The starting design is an antibody Fv directed at the thioredoxin domain of OST6, an oligosaccharyltransferase subunit from Saccharomyces cerevisiae. It does not settle into any dependable position on that domain. All structures here are modelled, and every binding effect is a prediction drawn from them, not a measurement.

Target sequence: QLKDDTGVITVTADNYPLLSRGVPGYFNILYITMRGTNSNGMSCQLCHDFEKTYHAVADVIRSQAPQSLNLFFTVDVNEVPQLVKDLKLQNVPHLVVYPPAESNKQSQFEWKTSPFYQYSLVPENAEN

Starting design: VH: QITLKESGPTLVKPTQTLTLTCTVSGFSLIDYGVHWIRQPPGKALEWLGVIRSDDVEKYNAAFMSRLTITKDNSKNQVVLTMNNMDPVDTATYYCARIFLLGSGLPYWGQGTLVTVSS VL: DIQMTQSPSSLSASVGDRVTITCKASQDIGDEFAWYQQKPGKAPKLLIYDADSRYTGVPDRFSGSGYGTDFTFTISSLQPEDIATYFCQQSLKFPLTFGQGTKLEIK

In silico complex, binder last:
């Protein structure tokens, strides 16, 4: 089980091929972050600032809306560089939301190819 | 909005020291390094060096003996100092920032032309 | 240092033409490679990063390809506003190095 205490699923290089196929019928919610520094010595202070908020929201939804169809993921780009290429990401942090797939259409969705809502996280957008 | 802007003198006499300041906004120097690149008139871009967010400095060996890059994180400023200027150093000087997640330099200052002459 | 050799040095083409510019690295750089557009008096503008990915806001007619040492930049249908000099750049190793540029003109 890859879920932490708040119900957030950690994506790794090993599980990315499977998890990136997504879960149809659920909101698949990805917090894309960078922990620590990359090989160029860069870091993401804003990623750290939003981490607690993301986990708090996931915990609230898990405890107060257990019937909701939401799956919360975190992805550290230092550990999963393939996601960066697949989604053509240029920066972090990002909040990526895949609405439930139209399962009545029998379509299979994947994170790489499916429509999504992407939010660049800036201070004025933190509550969204 | 991410911006970088170079400032400093536009005319320098031979043997003098050039000091240019890059003022950044829309990102923190704690998170990102800043590169200096110059372009002599009609010629290719030349990478001068970088000061990384972790304070590691890298310089082009061709300029290393007379080049210093420093920064002040709280002032959002990166300073290029180049000693012993010569007329061949006449160029437009740019500061730039790399991608966090990719190769290349998406953000450049407008550049400042520095002329070295008597 | 990694040398970047562009070809051709200048090119004249008509509106609507397909334009191709090549760049060769002196050693294997994988996909640590970018293409830029520069108009007179302006800073370079990033077009293609990671060899084949368009930067935000770059029109679809611009594309890049290649891996290792040989890279190609293509404008599928030349427009009047594409008059500029185009540069390649490797980002694998310091010093970062740039091609000498290809001046593109509309005839």
């Amino acid at each position: 089980q890859l879920k932490d205490d708040t119900g957030v699923i950690t994506v790794t290089a090993d599980n990315y091929p499977l998890l990136s196929r997504g879960v149809p019928g659920y909101f698949n919610i990805l917090y894309i972050t960078m922990r620590g520094t990359n090989s160029n010595g860069m870091s993401c202070q804003l990623c750290h600032d939003f981490e607690k908020t993301y986990h708090a929201v996931a915990d609230v939804i898990r405890s107060q809306a257990p019937q909701s169809l939401n799956l919360f993921f975190t992805v550290d780009v230092n550990e999963v560089p393939q996601l960066v290429k697949d989604l053509k990401l240029q920066n972090v942090p990002h909040l990526v939301v895949y609405p439930p797939a139209e399962s009545n259409k029998q379509s299979q969705f994947e994170w790489k190819t499916s429509p999504f809502y992407q939010y660049s996280l800036v201070p004025e957008n933190a509550e969204n | 909005q991410i911006t970088l802007k170079e400032s400093g003198p536009t005319l320098v006499k031979p043997t003098q020291t050039l000091t240019l300041t890059c003022t950044v906004s829309g990102f923190s120097l704690i998170d990102y390094g800043v590169h200096w690149i110059r372009q002599p008139p009609g010629k290719a871009l030349e990478w001068l060096g970088v000061i990384r967010s972790d304070d590691v400095e890298k310089y082009n060996a061709a300029f290393m003996s007379r080049l210093t890059i420093t920064k002040d994180n709280s002032k959002n400023q990166v300073v290029l100092t180049m000693n012993n200027m010569d007329p061949v150093d006449t160029a437009t000087y740019y500061c730039a920032r790399i991608f966090l997640l990719g190769s290349g330099l998406p953000y450049w200052g407008q550049g400042t032309l520095v002329t070295v002459s008597s | 240092d990694i040398q970047m050799t562009q070809s051709p040095s200048s090119l004249s083409a008509s509106v609507g033409d397909r334009v191709t510019i090549t760049c060769k690295a002196s050693q294997d750089i994988g996909d640590e490679f970018a293409w830029y557009q520069q108009k007179p008096g302006k800073a370079p503008k990033l077009l293609i990063y990671d060899a084949d990915s368009r930067y935000t806001g770059v029109p679809d007619r611009f594309s890049g390809s290649g891996y290792g040492t040989d890279f190609t930049f293509t404008i599928s249908s030349l427009q009047p506003e594409d008059i500029a000099t185009y540069f390649c750049q490797q980002s694998l190793k310091f010093p970062l190095t740039f091609g000498q540029g290809t001046k593109l003109e509309i005839k």

Binder residues are marked HC for heavy chain or LC for light chain, and numbering is sequential along each chain.

## Candidate 1: HC D31N and R52Q

With HC D31N in CDR-H1 and HC R52Q in CDR-H2, predicted affinity is lower. Both replace a charged group with a neutral amide, but neither design is placed reliably enough for contacts to explain the result. The starting design remains the parent sequence.

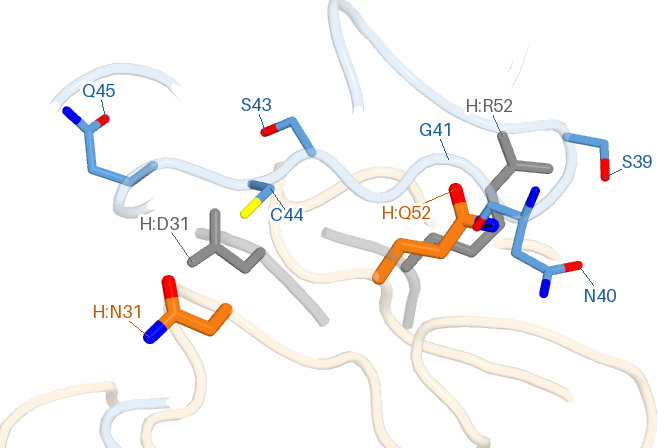
HC D31N and R52Q are shown with old side chains in gray, new ones in orange, and target S39, N40, G41, S43, C44 and Q45 in blue. Only one of the repeated predictions is pictured each time, with dashes for its possible hydrogen bonds; the description keeps to bonds found in a majority of the models.

## Candidate 2: HC S53A and I98A

Pairing HC S53A in CDR-H2 with HC I98A in CDR-H3 is predicted to be advantageous. The Fv now takes a defined position, with HC A53 grazing target G41 and M42, and HC A98 grazing M42. Such light contacts suggest that smaller side chains let the loops settle, though the two effects cannot be separated. Both are carried forward.

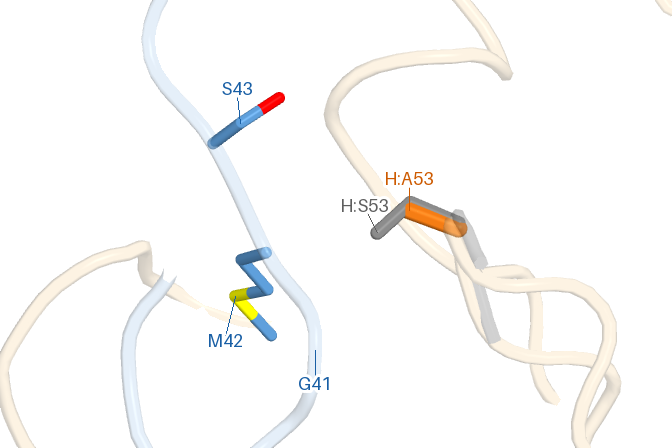
HC S53A is shown beside target G41, M42 and S43.

## Candidate 3: HC G102R

The modelled interface improves with HC G102R in CDR-H3. The glycine has no lasting contact, whereas the arginine lies against target V84, K88, L89 and Q90 and hydrogen-bonds to the backbone of V84, K88 and L89. Its length and donor-rich tip probably suit the carbonyls there. It joins the parent sequence.

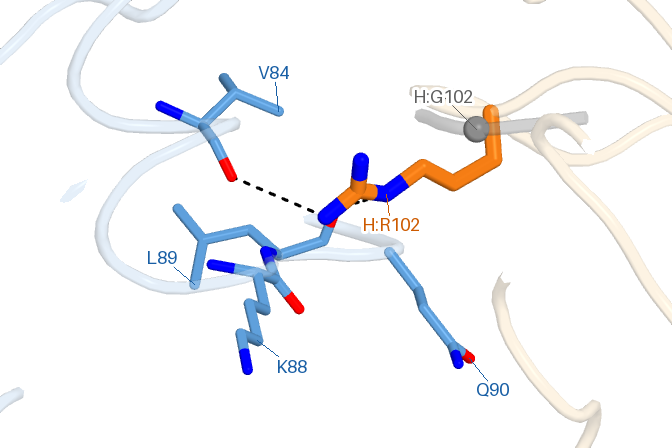
HC G102R appears with target V84, K88, L89 and Q90.

## Candidate 4: HC L101Q

Next door, HC L101Q makes predicted binding far weaker. The leucine rests against target V84, L89, Q90 and N91 and shares a backbone hydrogen bond with Q90. With glutamine, the Fv has no reliable placement, perhaps because an amide is a poor match for this partly hydrophobic patch. Leucine stays.

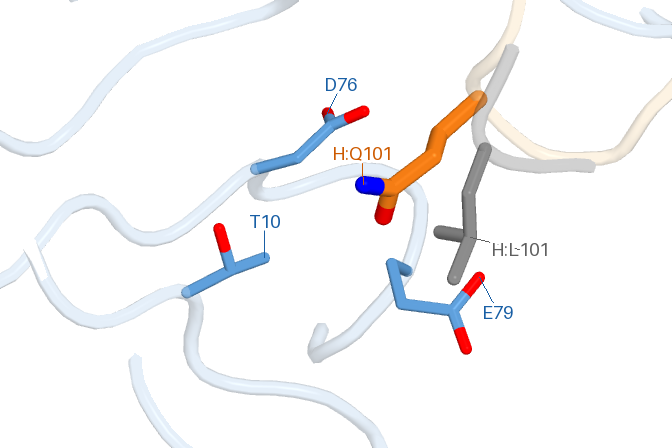
HC L101Q is shown near target T10, D76 and E79, with the old binder laid onto the new pose.

## Candidate 5: HC D31I

HC D31I is predicted to be severely damaging. The aspartate hydrogen-bonds to target S43 and the Q45 backbone, pairs its own backbone with that of S43, and touches C44. Isoleucine cannot form side-chain hydrogen bonds, which may be why the Fv's position becomes uncertain. The parent sequence stands.

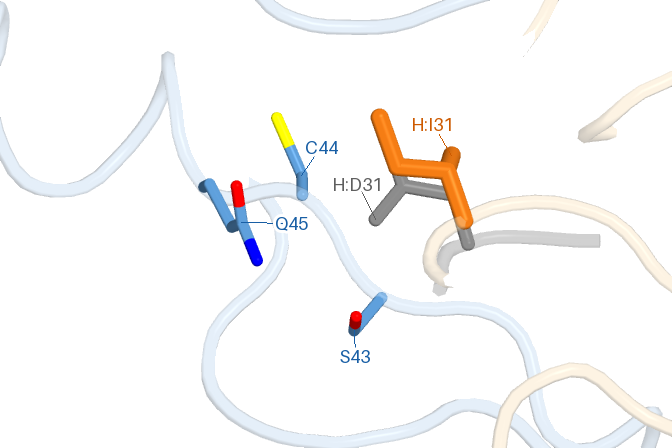
HC D31I is drawn with target S43, C44 and Q45.

## Candidate 6: HC R52Y and A53T

Predicted affinity is much lower with HC R52Y plus HC A53T. In the parent sequence, HC R52 lies against target N40 and bonds to its backbone, while HC A53 brushes G41 and M42. The candidate has no settled orientation. A lost bond or crowding by the branched threonine could be responsible, and neither substitution is kept.

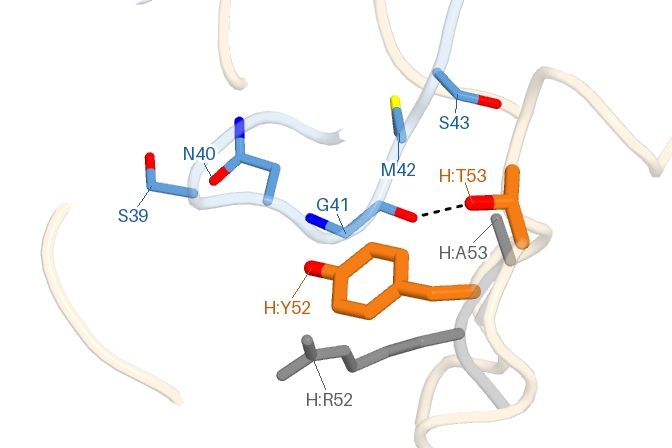
HC R52Y and A53T appear alongside target S39 through S43.

## Candidate 7: HC R52N and LC T56L

Combining HC R52N with LC T56L in CDR-L2 gives weaker predicted binding. The shorter HC N52 bonds to the backbone of target G41 instead of N40, and LC L56 loses the threonine's faint contact with target Q90. The Fv shifts, so that HC D54 gains a bond to target T37 while HC D31 lets go of S43. The exchange seems unfavorable, and both substitutions are dropped.

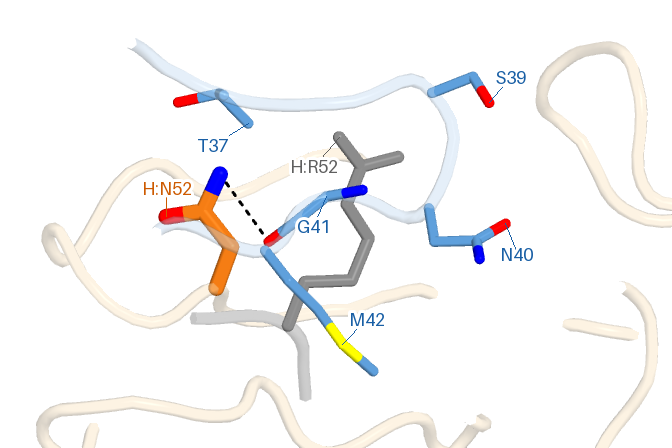
HC R52N is shown with target T37 and S39 through M42.

## Candidate 8: HC F99G

With HC F99G in CDR-H3, the modelled interface deteriorates. The phenylalanine leans on target Q90, while glycine only skims M42. HC L101 also loses its backbone bond to target Q90, so the ring may help hold the loop in shape. New bonds to target E124 and N125 evidently do not compensate, and phenylalanine stays.

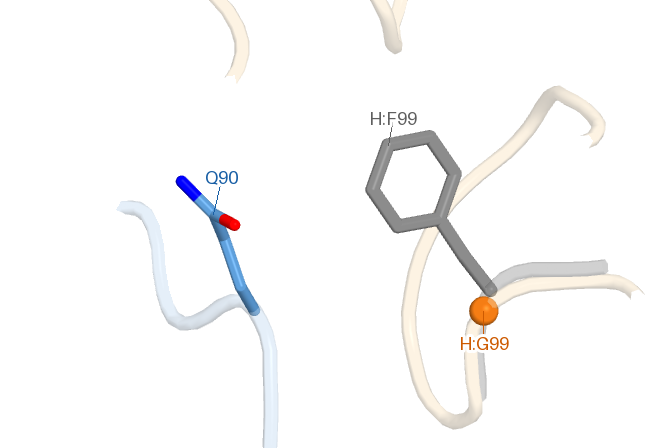
HC F99G is drawn beside target Q90.

## Candidate 9: HC L100F

HC L100F, also in CDR-H3, gives slightly higher predicted affinity. Both side chains touch target M34 and M42, but the ring trades N91 for S43, C44 and V92, and the residue's backbone now bonds to N40 as well as N38. An aromatic group may fill this methionine-lined site more fully. Elsewhere, HC A53 gains a backbone bond to target G41 while HC R52 leaves N40. The substitution is carried forward.

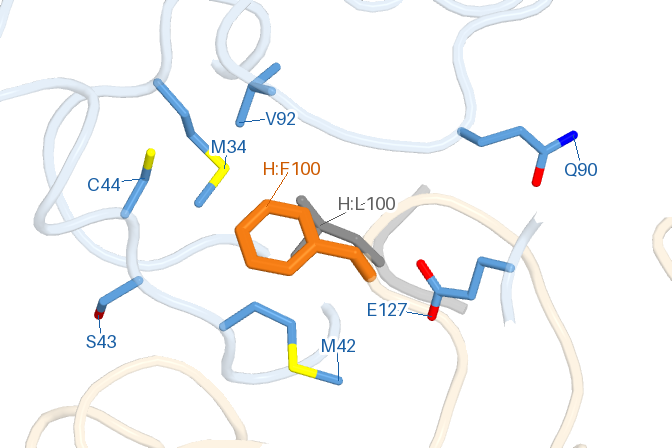
HC L100F appears among target M34, M42, S43, C44, Q90, V92 and E127.

## Candidate 10: HC I30T and D31E

The CDR-H1 pair HC I30T and HC D31E is predicted to be tolerated, with essentially no change. HC T30 hydrogen-bonds to target Q45, where isoleucine only brushes S43. HC E31 keeps the backbone pairing with target S43 and touches Q45 without bonding to its backbone. Gains and losses appear to balance, and the parent sequence is retained.

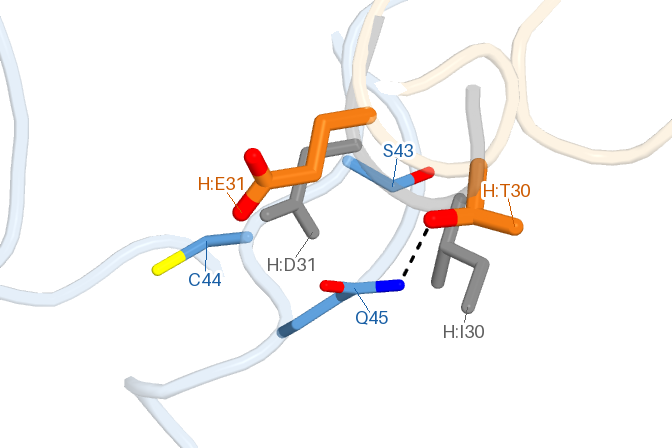
HC I30T and D31E are shown with target S43, C44 and Q45.

## Candidate 11: HC L101Q

On the parent sequence that now carries HC F100, HC L101Q makes predicted binding weaker. Of the leucine's contacts with target V84, L89, Q90 and N91, glutamine keeps only V84. HC F100 also exchanges target S43 and C44 for V77 and V84. This patch again seems to prefer a hydrophobic partner, and leucine stays.

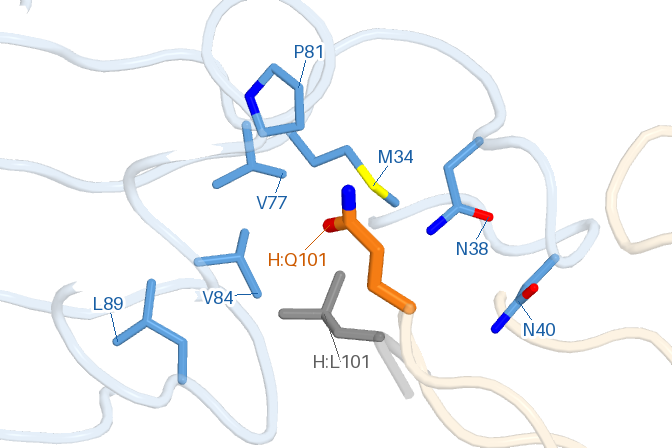
HC L101Q is drawn with target M34, N38, N40, V77, P81, V84 and L89.

## Candidate 12: HC D54T

The modelled interface deteriorates sharply with HC D54T in CDR-H2. Aspartate touches and hydrogen-bonds to target T37, whereas the threonine candidate cannot be placed with confidence. A neutral, branched side chain may fail to reproduce that bond, and the substitution is set aside.

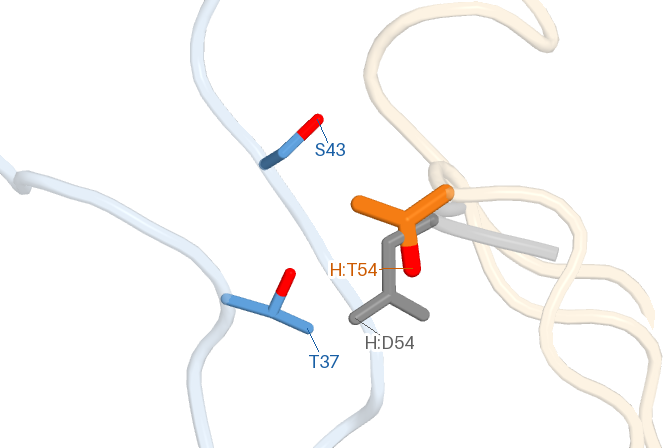
HC D54T appears with target T37 and S43.

## Candidate 13: HC D54E

At the same position, HC D54E gives lower predicted affinity. Glutamate preserves both the contact and the bond with target T37, so the cause is not obvious. Its extra length may nudge the loops, since HC A53 loses target S43 and HC F100 loses C44, although other bonds form. Aspartate stays.

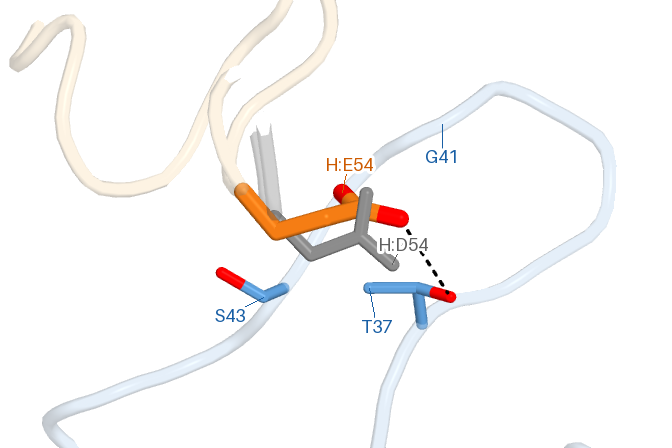
HC D54E is shown near target T37, G41 and S43.

## Candidate 14: HC Y32F and LC F94G

Predicted binding is stronger with HC Y32F in CDR-H1 and LC F94G in CDR-L3. The HC ring rests on target M42 with or without its hydroxyl, and neither residue at LC 94 has a persistent target contact. The contacts do not explain the gain. Both substitutions enter the parent sequence.

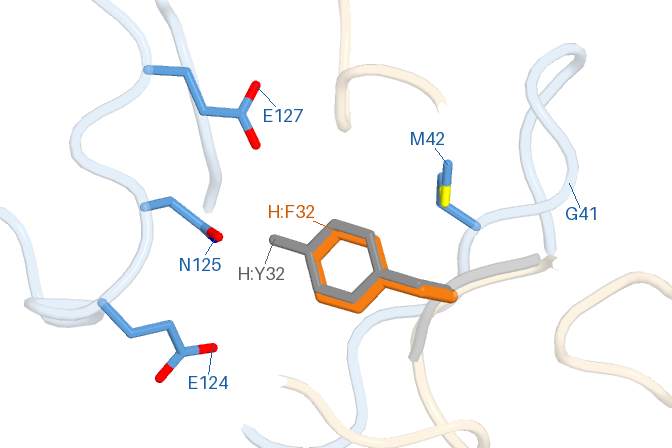
HC Y32F is drawn with target G41, M42, E124, N125 and E127.

## Candidate 15: HC I30L and A53L

HC I30L together with HC A53L is predicted to be damaging. HC L30 loses the isoleucine's light contacts with target S43 and Q45. HC L53 still touches target M42 but gives up S43 and the backbone bond to G41. The Fv moves and HC D31 loses its bonds to target S43 and Q45, possibly because leucine is too bulky at HC 53. Neither is kept.

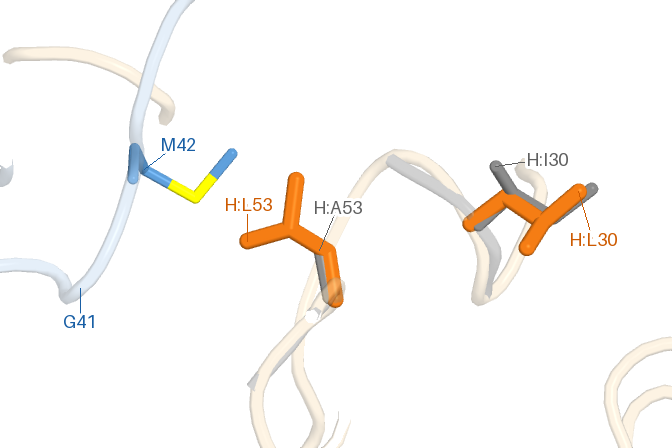
HC A53L and I30L appear with target G41 and M42, with the old binder overlaid on the new pose.

## Candidate 16: HC G33I and LC Y49Q

When HC G33I in CDR-H1 accompanies the framework substitution LC Y49Q, predicted affinity is lower. Isoleucine presses against target G41 and M42 but lacks the glycine's backbone bond to G41. LC Q49 loses the tyrosine's marginal contacts with target Q90 and N128. HC D54 also loses its bond to target T37, suggesting that added bulk disturbs CDR-H2. The parent sequence is unchanged.

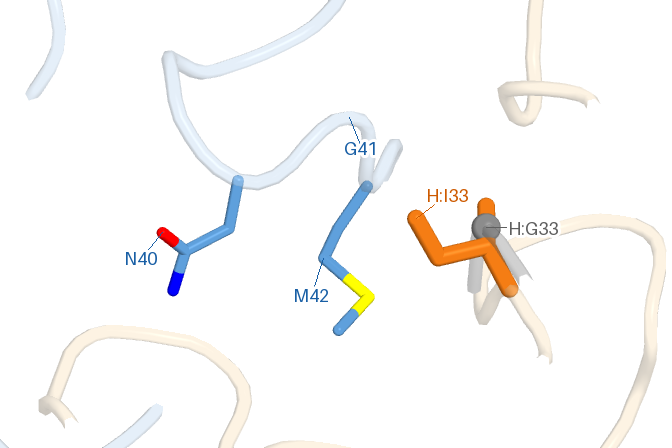
HC G33I is shown beside target N40, G41 and M42.

## Candidate 17: HC G33D and F100M

HC G33D with HC F100M leaves predicted binding far weaker. In the parent sequence, HC G33 bonds to target G41 and HC F100 sits against M34, M42, S43 and V92, but the candidate has no dependable placement. Burying a charge, removing the ring, or both could account for this. Both substitutions are dropped.

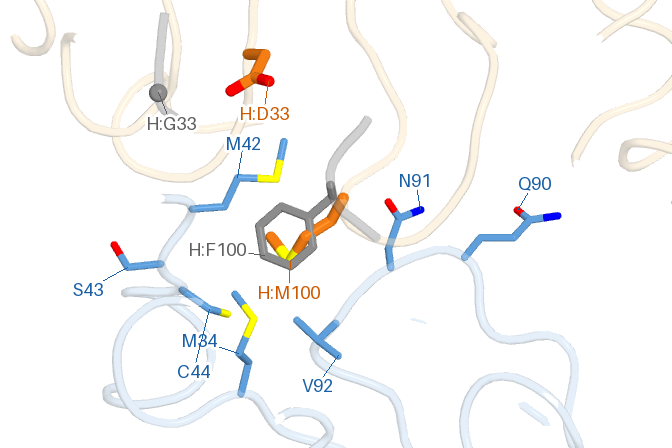
HC F100M and G33D are drawn with target M34, M42 through C44, and Q90 through V92.

## Candidate 18: HC G33A and S103N

With HC G33A and the CDR-H3 substitution HC S103N, the modelled interface improves. Alanine rests against target G41 in place of the glycine's backbone bond, while HC 103 has no consistent contact in either form. A methyl group may fit where larger groups do not, but its contribution is not isolated. Both are kept.

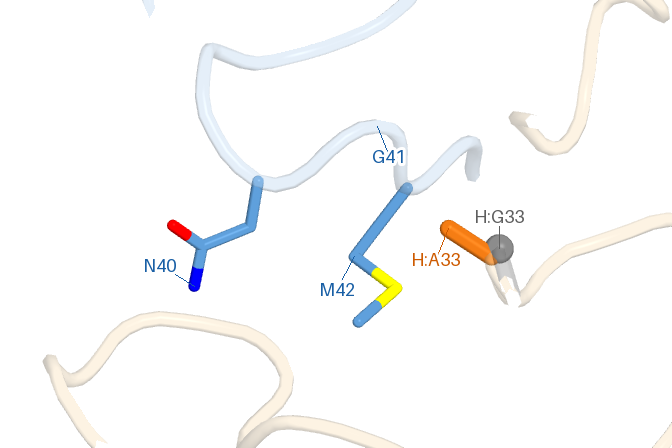
HC G33A appears with target N40, G41 and M42.

## What the predictions favor

Candidate 18 is the best design overall, with much higher predicted affinity than the start, although confidence in its interface is only moderate. It carries HC Y32F, G33A, S53A, I98A, L100F, G102R and S103N, plus LC F94G.

Final design: VH: QITLKESGPTLVKPTQTLTLTCTVSGFSLIDFAVHWIRQPPGKALEWLGVIRADDVEKYNAAFMSRLTITKDNSKNQVVLTMNNMDPVDTATYYCARAFFLRNGLPYWGQGTLVTVSS VL: DIQMTQSPSSLSASVGDRVTITCKASQDIGDEFAWYQQKPGKAPKLLIYDADSRYTGVPDRFSGSGYGTDFTFTISSLQPEDIATYFCQQSLKGPLTFGQGTKLEIK

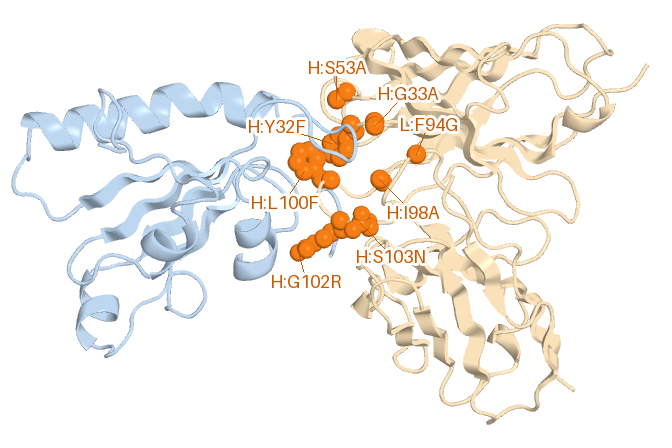
The whole final complex shows the target in pale blue, the binder in pale orange, and side chains that differ from the start as orange spheres.

The predictions favor an interface carried by the heavy chain, with the light chain adding a bond from LC T56 to target N128. The best-supported preferences come from single substitutions. In CDR-H3 they are hydrophobic leucine at HC 101 against target L89 through N91, arginine at HC 102 to reach the L89 backbone, and phenylalanine at HC 99. A ring at HC 100, against target M34, M42 and V92, adds a small advantage. In CDR-H2, aspartate at HC 54 is preferred for target T37, even over glutamate.

Along target G41 through Q45, the models favor an acidic residue at HC 31, an aromatic at HC 32, arginine at HC 52, and small alanines at HC 33 and 53, though most of this evidence comes from paired substitutions. They argue against bulk at HC 33 or 53, charge at HC 33, isoleucine at HC 31, threonine at HC 54, glycine at HC 99 and polar glutamine at HC 101.